# Mutations in a minibinder against myomesin-3

The target was a fibronectin type-III domain of human myomesin-3.

Target sequence: SPLNVRCLDVNRDCLILTWAPPSDTRGNPITAYTIERCQGESGEWIACHEAPGGTCRCPIQGLVEGQSYRFRVRAISRVGSSVPSKASELVVMGD

Starting minibinder sequence: SKPRVVRELVREFVAELDKVYGEYFRKYPSMKEFAEFFIRRILYKQDKRMSERELREFARRNRGEILAQLKRDLDELLAEREQ

Folding the sequences together gives this model.
């Protein structure tokens, strides 16, 4: 699974999500990443974005000011989707 | 905050950037999304108490400086992508 998922440049409704690729792909190149979010501590993870393989950051828009979120990332290869990463720390949207 | 005015300004600046960077917006899928983020970052740094009219005026009066900053941000991103 991807590593070190973090939220950067947080403002009122958007942020930059960053991560590192998995340490071991077992010979299957990563073709894409799926980003999932969880609102507050609901425990309900929703897929919200997809990034191309070879990328390690992605702008996330359309978030609600004042609301808190966590993010996690899955790596996609031709053999399927990885388990999700460790979730990011909780972020509260605001300037 | 003025969400509608911000959306309108984002669209206007993206359209202007597309004249120069349109080829790259199509080539690199996240490139346009980064441009949108950079525009919002500039607009959100302004005083939250600005009215809709004042925010439009800010964008109009500072159009050249805003575009110059956006071009620097996008050129830096492109350099990273083409290495």
């Amino acid at each position: 699974s991807p590593l070190n998922v973090r939220c950067l440049d947080v403002n009122r409704d958007c942020l930059i999500l960053t991560w590192a690729p998995p340490s071991d792909t077992r010979g299957n190149p990563i073709t894409a990443y799926t980003i999932e979010r969880c609102q507050g501590e609901s425990g309900e993870w929703i897929a919200c974005h997809e990034a191309p393989g070879g990328t390690c950051r992605c702008p996330i828009q359309g978030l609600v000011e004042g609301q808190s979120y966590r993010f996690r990332v899955r790596a996609i290869s031709r053999v399927g989707s990885s388990v999700p990463s460790k979730a990011s720390e909780l972020v509260v949207m605001g300037d | 905050s003025k969400p509608r005015v911000v959306r309108e300004l984002v669209r206007e600046f993206v359209a202007e950037l597309d004249k120069v960077y349109g080829e790259y917006f199509r080539k690199y899928p996240s490139m346009k999304e980064f441009a949108e983020f950079f525009i919002r970052r500039i607009l959100y740094k302004q005083d939250k108490r600005m009215s809709e009219r004042e925010l439009r005026e800010f964008a109009r009066r500072n159009r050249g400086e805003i575009l110059a900053q956006l071009k620097r941000d996008l050129d830096e991103l492109l350099a990273e992508r083409e290495q």

All structures here were predicted, and all changes in binding were computed from them rather than measured.

## Lys48Gly

Lys48Gly, in the binder's second helix, ranked far worse than the starting design, which remained the baseline. The lysine had rested against target Arg12 and formed a salt bridge with target Glu65, whereas the variant could not be placed reliably. Glycine removes the side chain and tends to loosen helices, and either effect could have contributed.

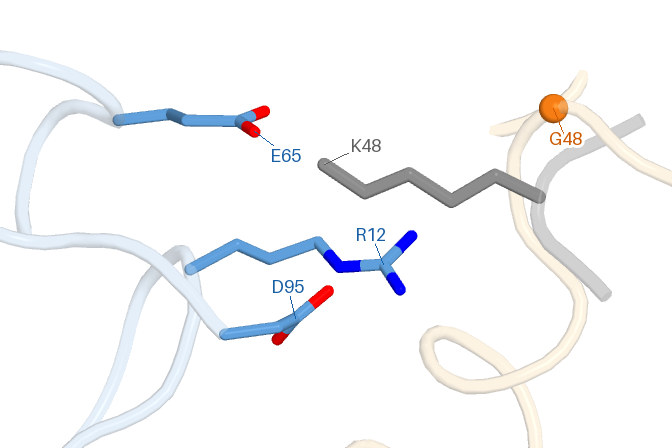
Lys48Gly is shown with the old side chain in gray, the new residue in orange, and target Arg12, Glu65 and Asp95 in blue. These views use one predicted model apiece and draw its polar contacts as dashes; the description keeps to bonds found in a majority of the models.

## Phe34Ile

The modelled interaction became much weaker with Phe34Ile, also in helix 2. The phenylalanine had covered target Ile16, Arg57 and Pro59, and no dependable binding arrangement emerged without it. The smaller, branched isoleucine probably could not span these strand residues as a flat ring did.

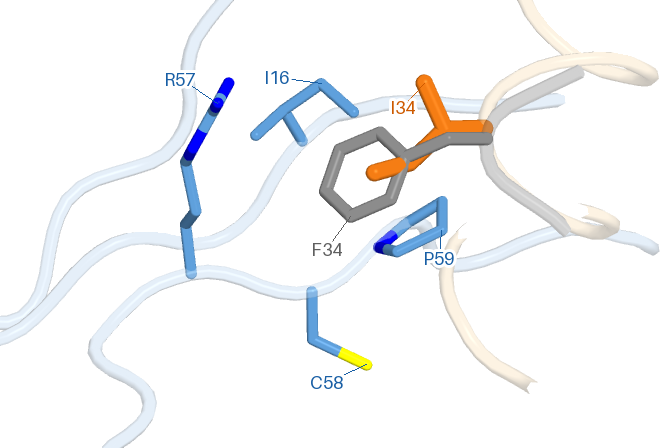
Phe34Ile is shown beside target Ile16, Arg57, Cys58 and Pro59.

## Leu77Val

Leu77Val, in helix 3, ranked better and became the baseline. Both leucine and valine only grazed target Arg57, but binder Arg81 gained a contact with target Thr55. The benefit may therefore have been indirect, with the shorter side chain letting the end of the helix settle against the target.

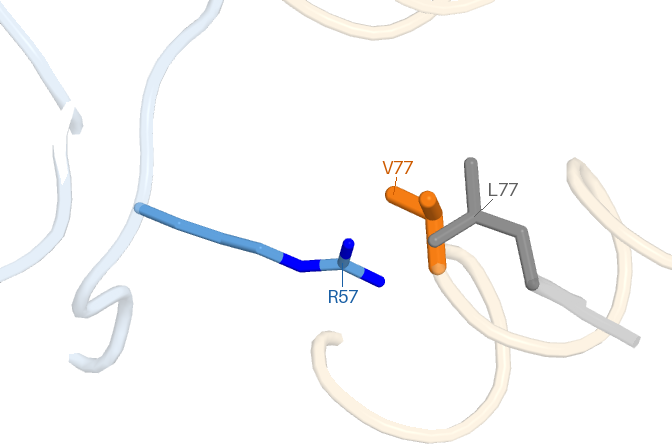
Leu77Val is shown near target Arg57.

## Glu33Lys

Glu33Lys, in helix 2, was predicted to be severely damaging. The glutamate had made only glancing contact with target Pro59 and Gln61, yet reversing its charge left the binder's position uncertain. Those light contacts did not explain so large a loss.

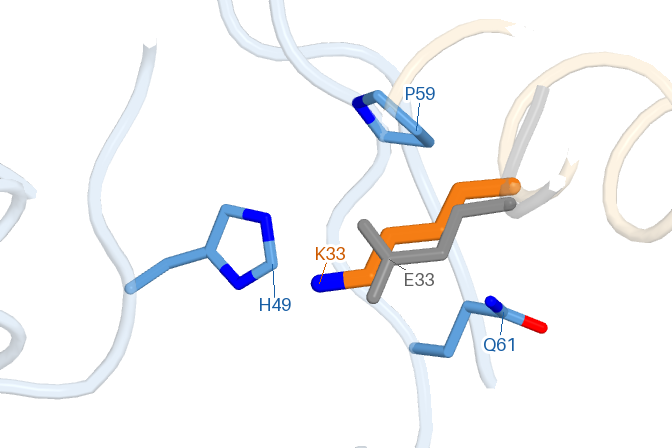
Glu33Lys appears with target His49, Pro59 and Gln61.

## Glu80Ala

The helix 3 variant Glu80Ala ranked far below the baseline. Glu80 had formed a salt bridge with target Arg57, which alanine cannot do, and the variant gave no reliable complex. This charge pair probably helped anchor helix 3.

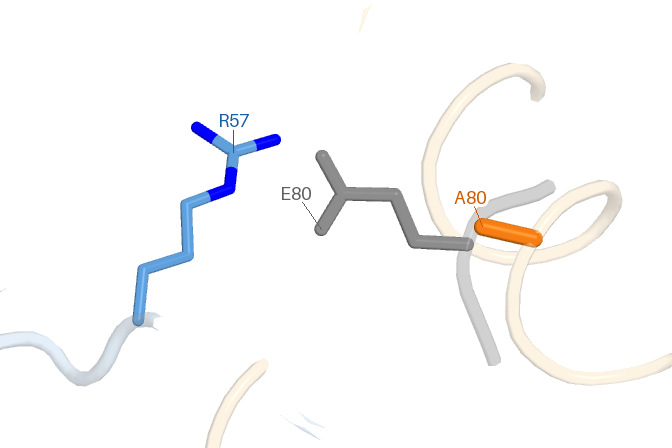
Glu80Ala is drawn next to target Arg57.

## Glu76Gln

Glu76Gln, in the same helix, greatly weakened the modelled interaction. Glu76 had only brushed target Arg57, but with glutamine the binding geometry became uncertain. Since the mutation preserved size while removing charge, a longer-range attraction to the arginine may have been lost.

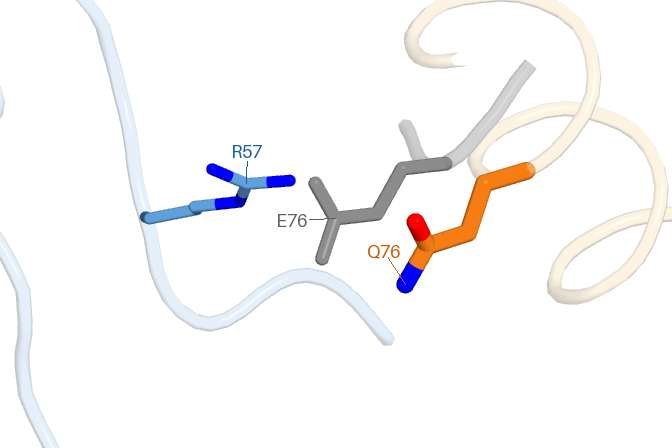
Glu76Gln is shown with target Arg57.

## Phe34Val

Phe34Val ranked far worse than the baseline. With the ring that had lain across target Ile16, Arg57 and Pro59 removed, the binder had no convincing placement. Like isoleucine, valine is short and branches near the backbone, so it probably left this patch poorly covered.

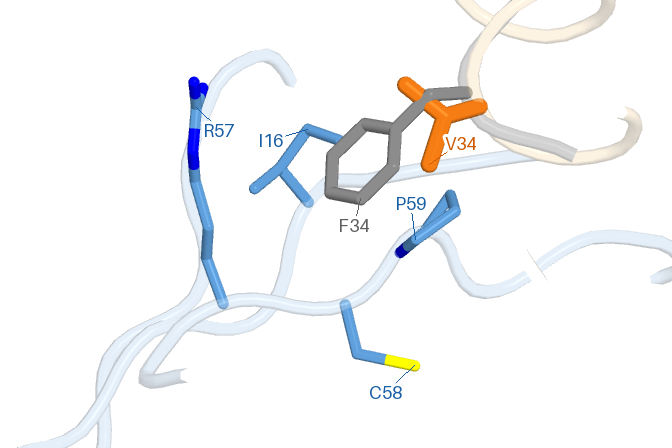
Phe34Val appears alongside target Ile16, Arg57, Cys58 and Pro59.

## Glu33Trp

With Glu33Trp, the modelled interaction got much weaker. Tryptophan leaned against target Pro59, where glutamate had only skimmed that residue and Gln61, but binder Arg81 lost its contact with target Thr55. The bulky ring may have shifted the binder, gaining local packing at the expense of the wider fit.

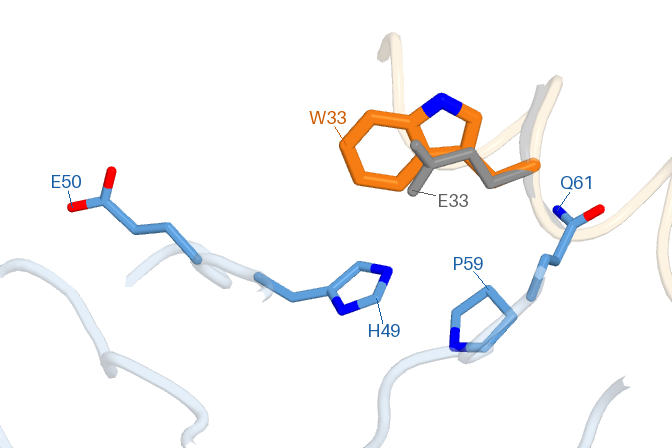
Glu33Trp is shown among target His49, Glu50, Pro59 and Gln61.

## Glu36Leu

Glu36Leu, in helix 2, was predicted to be highly damaging. The glutamate had hydrogen-bonded to target Gln61, and the variant lacked a well-defined binding mode. Leucine offers no polar partner for a glutamine amide, which plausibly accounted for the loss.

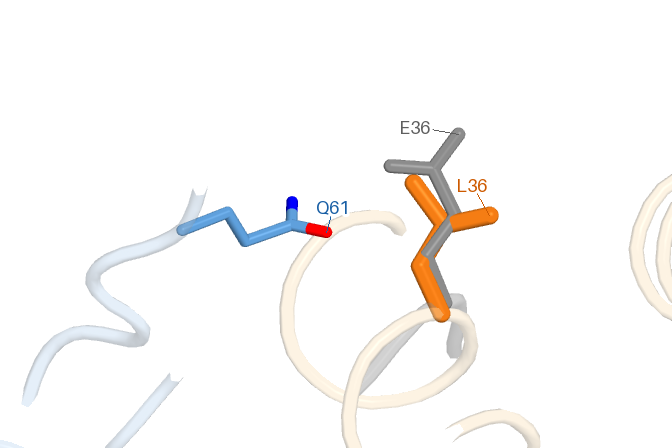
Glu36Leu is drawn beside target Gln61.

## Asp47Met

Asp47Met, further along helix 2, ranked much worse. Aspartate had formed a salt bridge with Arg12 in a target loop, and the methionine variant could not be positioned with confidence. A longer, neutral side chain was apparently no substitute for the negative charge.

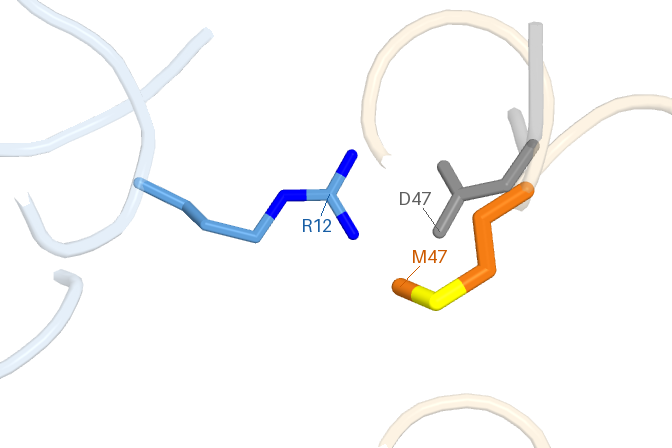
Asp47Met is shown near target Arg12.

## Glu33Asn

The Glu33Asn variant fell far below the baseline in rank. Glutamate's faint contacts with target Pro59 and Gln61 gave way to an uncertain complex. Basic, aromatic and neutral polar replacements had all fared badly, suggesting a need for glutamate's charge or reach that those contacts did not reveal.

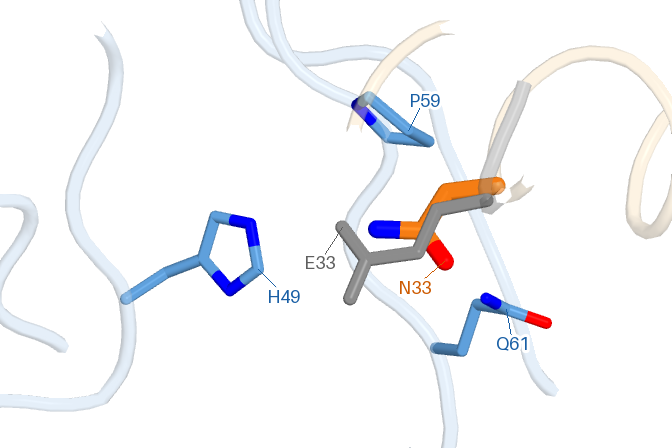
Glu33Asn appears beside target His49, Pro59 and Gln61.

## Tyr44Asp

Tyr44Asp, in helix 2, made the modelled interaction far weaker. Tyrosine had lain along target Asn11, Arg12 and Asp13 and hydrogen-bonded to Asp13, while the variant had no trustworthy placement. Aspartate was probably too small to cover this loop and may also have been repelled by Asp13.

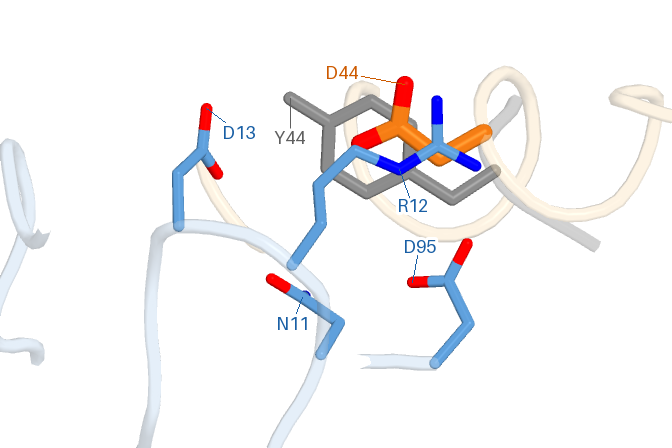
Tyr44Asp is shown with target Asn11, Arg12, Asp13 and Asp95.

## Asp47Ala

Asp47Ala was predicted to be very damaging. It removed the salt bridge to target Arg12, and the binder's orientation became unclear. Alanine suits helices well, so the missing charge was a likelier cause than a disturbed backbone.

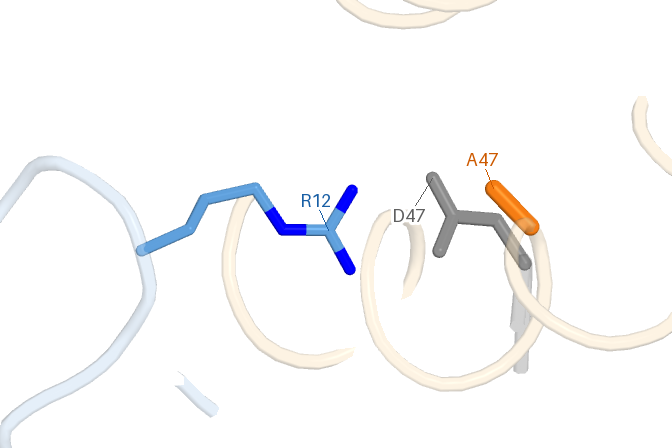
Asp47Ala is drawn with target Arg12.

## Asp47Thr

Asp47Thr ranked far worse than the baseline. Threonine is polar and close to aspartate in size, but it cannot form the salt bridge with target Arg12, and no credible complex resulted. Together with methionine and alanine, it pointed to a need for negative charge here.

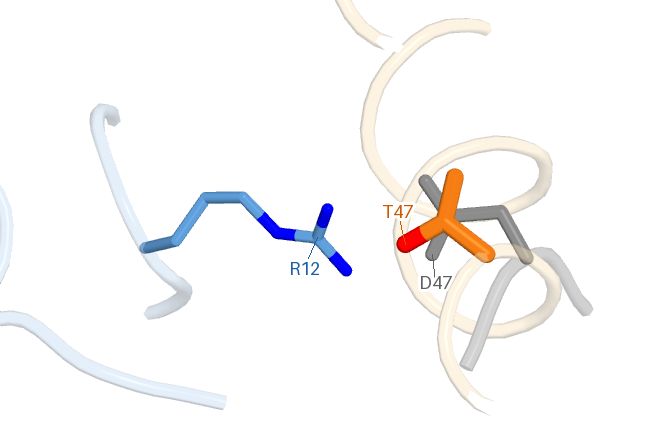
Asp47Thr appears next to target Arg12.

## Ser30Ile

The modelled interaction got stronger with Ser30Ile, in helix 2, which joined Leu77Val in the baseline. Serine had scarcely reached target Pro59, whereas isoleucine nestled against target Pro52, Cys58 and Pro59. The larger hydrocarbon side chain probably buried a nonpolar patch that serine had left open.

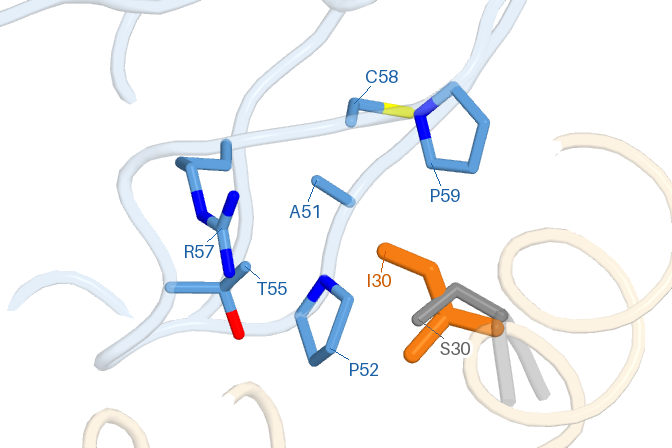
Ser30Ile is shown among target Ala51, Pro52, Thr55, Arg57, Cys58 and Pro59.

## Arg81Leu

Arg81Leu, near the end of helix 3, was predicted to be advantageous and was carried forward. In the baseline containing Ile30, the arginine had only lightly touched target Pro52, Gly53 and Thr55. Leucine packed against Thr55, suggesting that a compact nonpolar group suited this loop better than a long, charged one.

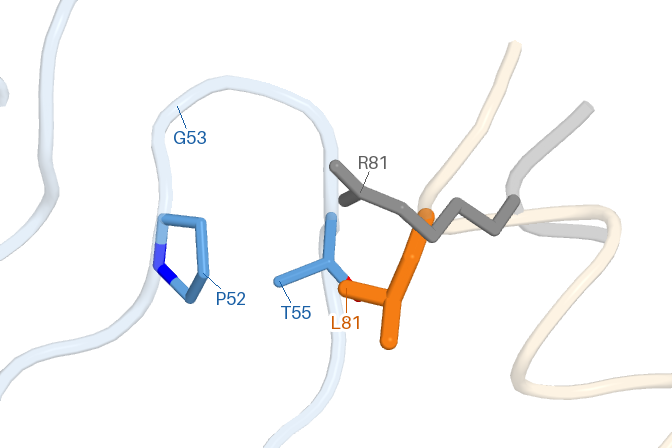
Arg81Leu is drawn alongside target Pro52, Gly53 and Thr55.

## Leu81Met

Leu81Met was predicted to be tolerated, ranking about level with the baseline, and leucine was retained. Methionine made no persistent target contact where leucine had met target Thr55. That packing thus seemed dispensable, and leucine's earlier advantage may have come partly from removing the arginine.

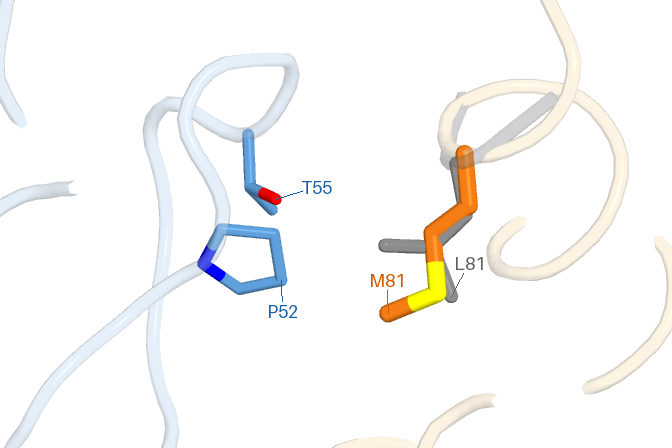
Leu81Met is shown near target Pro52 and Thr55.

## Phe34Leu

Phe34Leu ranked much worse. Leucine kept the contact with target Pro59 but lost those with Ile16 and Arg57. Binder Ile30 also parted from target Ala51, and binder Phe37 from target Pro59. Leucine favors helices more than isoleucine or valine does, so the missing aromatic surface was the likeliest explanation common to all three.

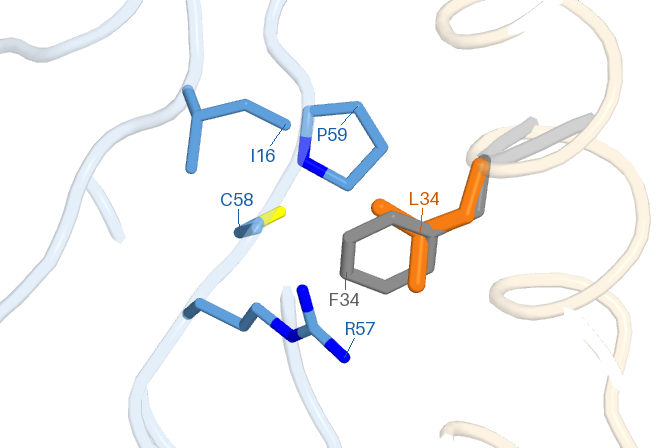
Phe34Leu appears with target Ile16, Arg57, Cys58 and Pro59.

## Leu77Val/Ser30Ile/Arg81Leu

The best design overall carried Leu77Val/Ser30Ile/Arg81Leu. It ranked far better than the start, and its interface was predicted with confidence.

Final sequence: SKPRVVRELVREFVAELDKVYGEYFRKYPIMKEFAEFFIRRILYKQDKRMSERELREFARRNRGEILAQLKRDLDEVLAELEQ

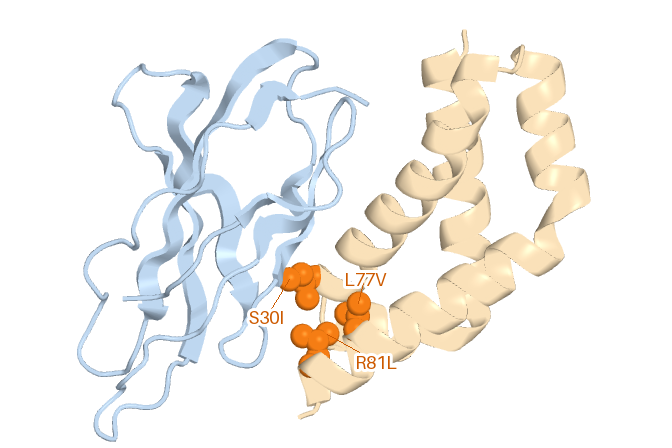
The whole complex shows the target in pale blue and the binder in pale orange, with the Leu77Val/Ser30Ile/Arg81Leu side chains as orange spheres.

## What the target wants from a binder

The predictions favored a nonpolar core on binder helix 2, with an aromatic ring at position 34 over target Ile16, Arg57 and Pro59, and isoleucine at 30 against target Ala51, Pro52, Cys58 and Pro59. Binder Phe37 and Arg40 extended the packing, and Arg41 paired with target Asp9, although these positions were never varied.

Around the core, the predictions favored matched polar partners. Binder Tyr44 covered the target loop from Asn11 to Asp13, Asp47 paired with target Arg12, Glu36 with target Gln61, and Glu80 with target Arg57 and Thr55. In the final model, binder Lys48 formed a salt bridge with target Asp95, and Glu33 hydrogen-bonded to target His49, a possible reason for its sensitivity. On helix 3, valine was preferred to leucine at 77, and leucine or methionine served at 81.

The changes to avoid, by these predictions, were aliphatic replacements for binder Phe34, aspartate at 44, glycine at 48, and loss of the acidic side chain at 33, 36, 47, 76 or 80, even where its direct contact with the target looked slight.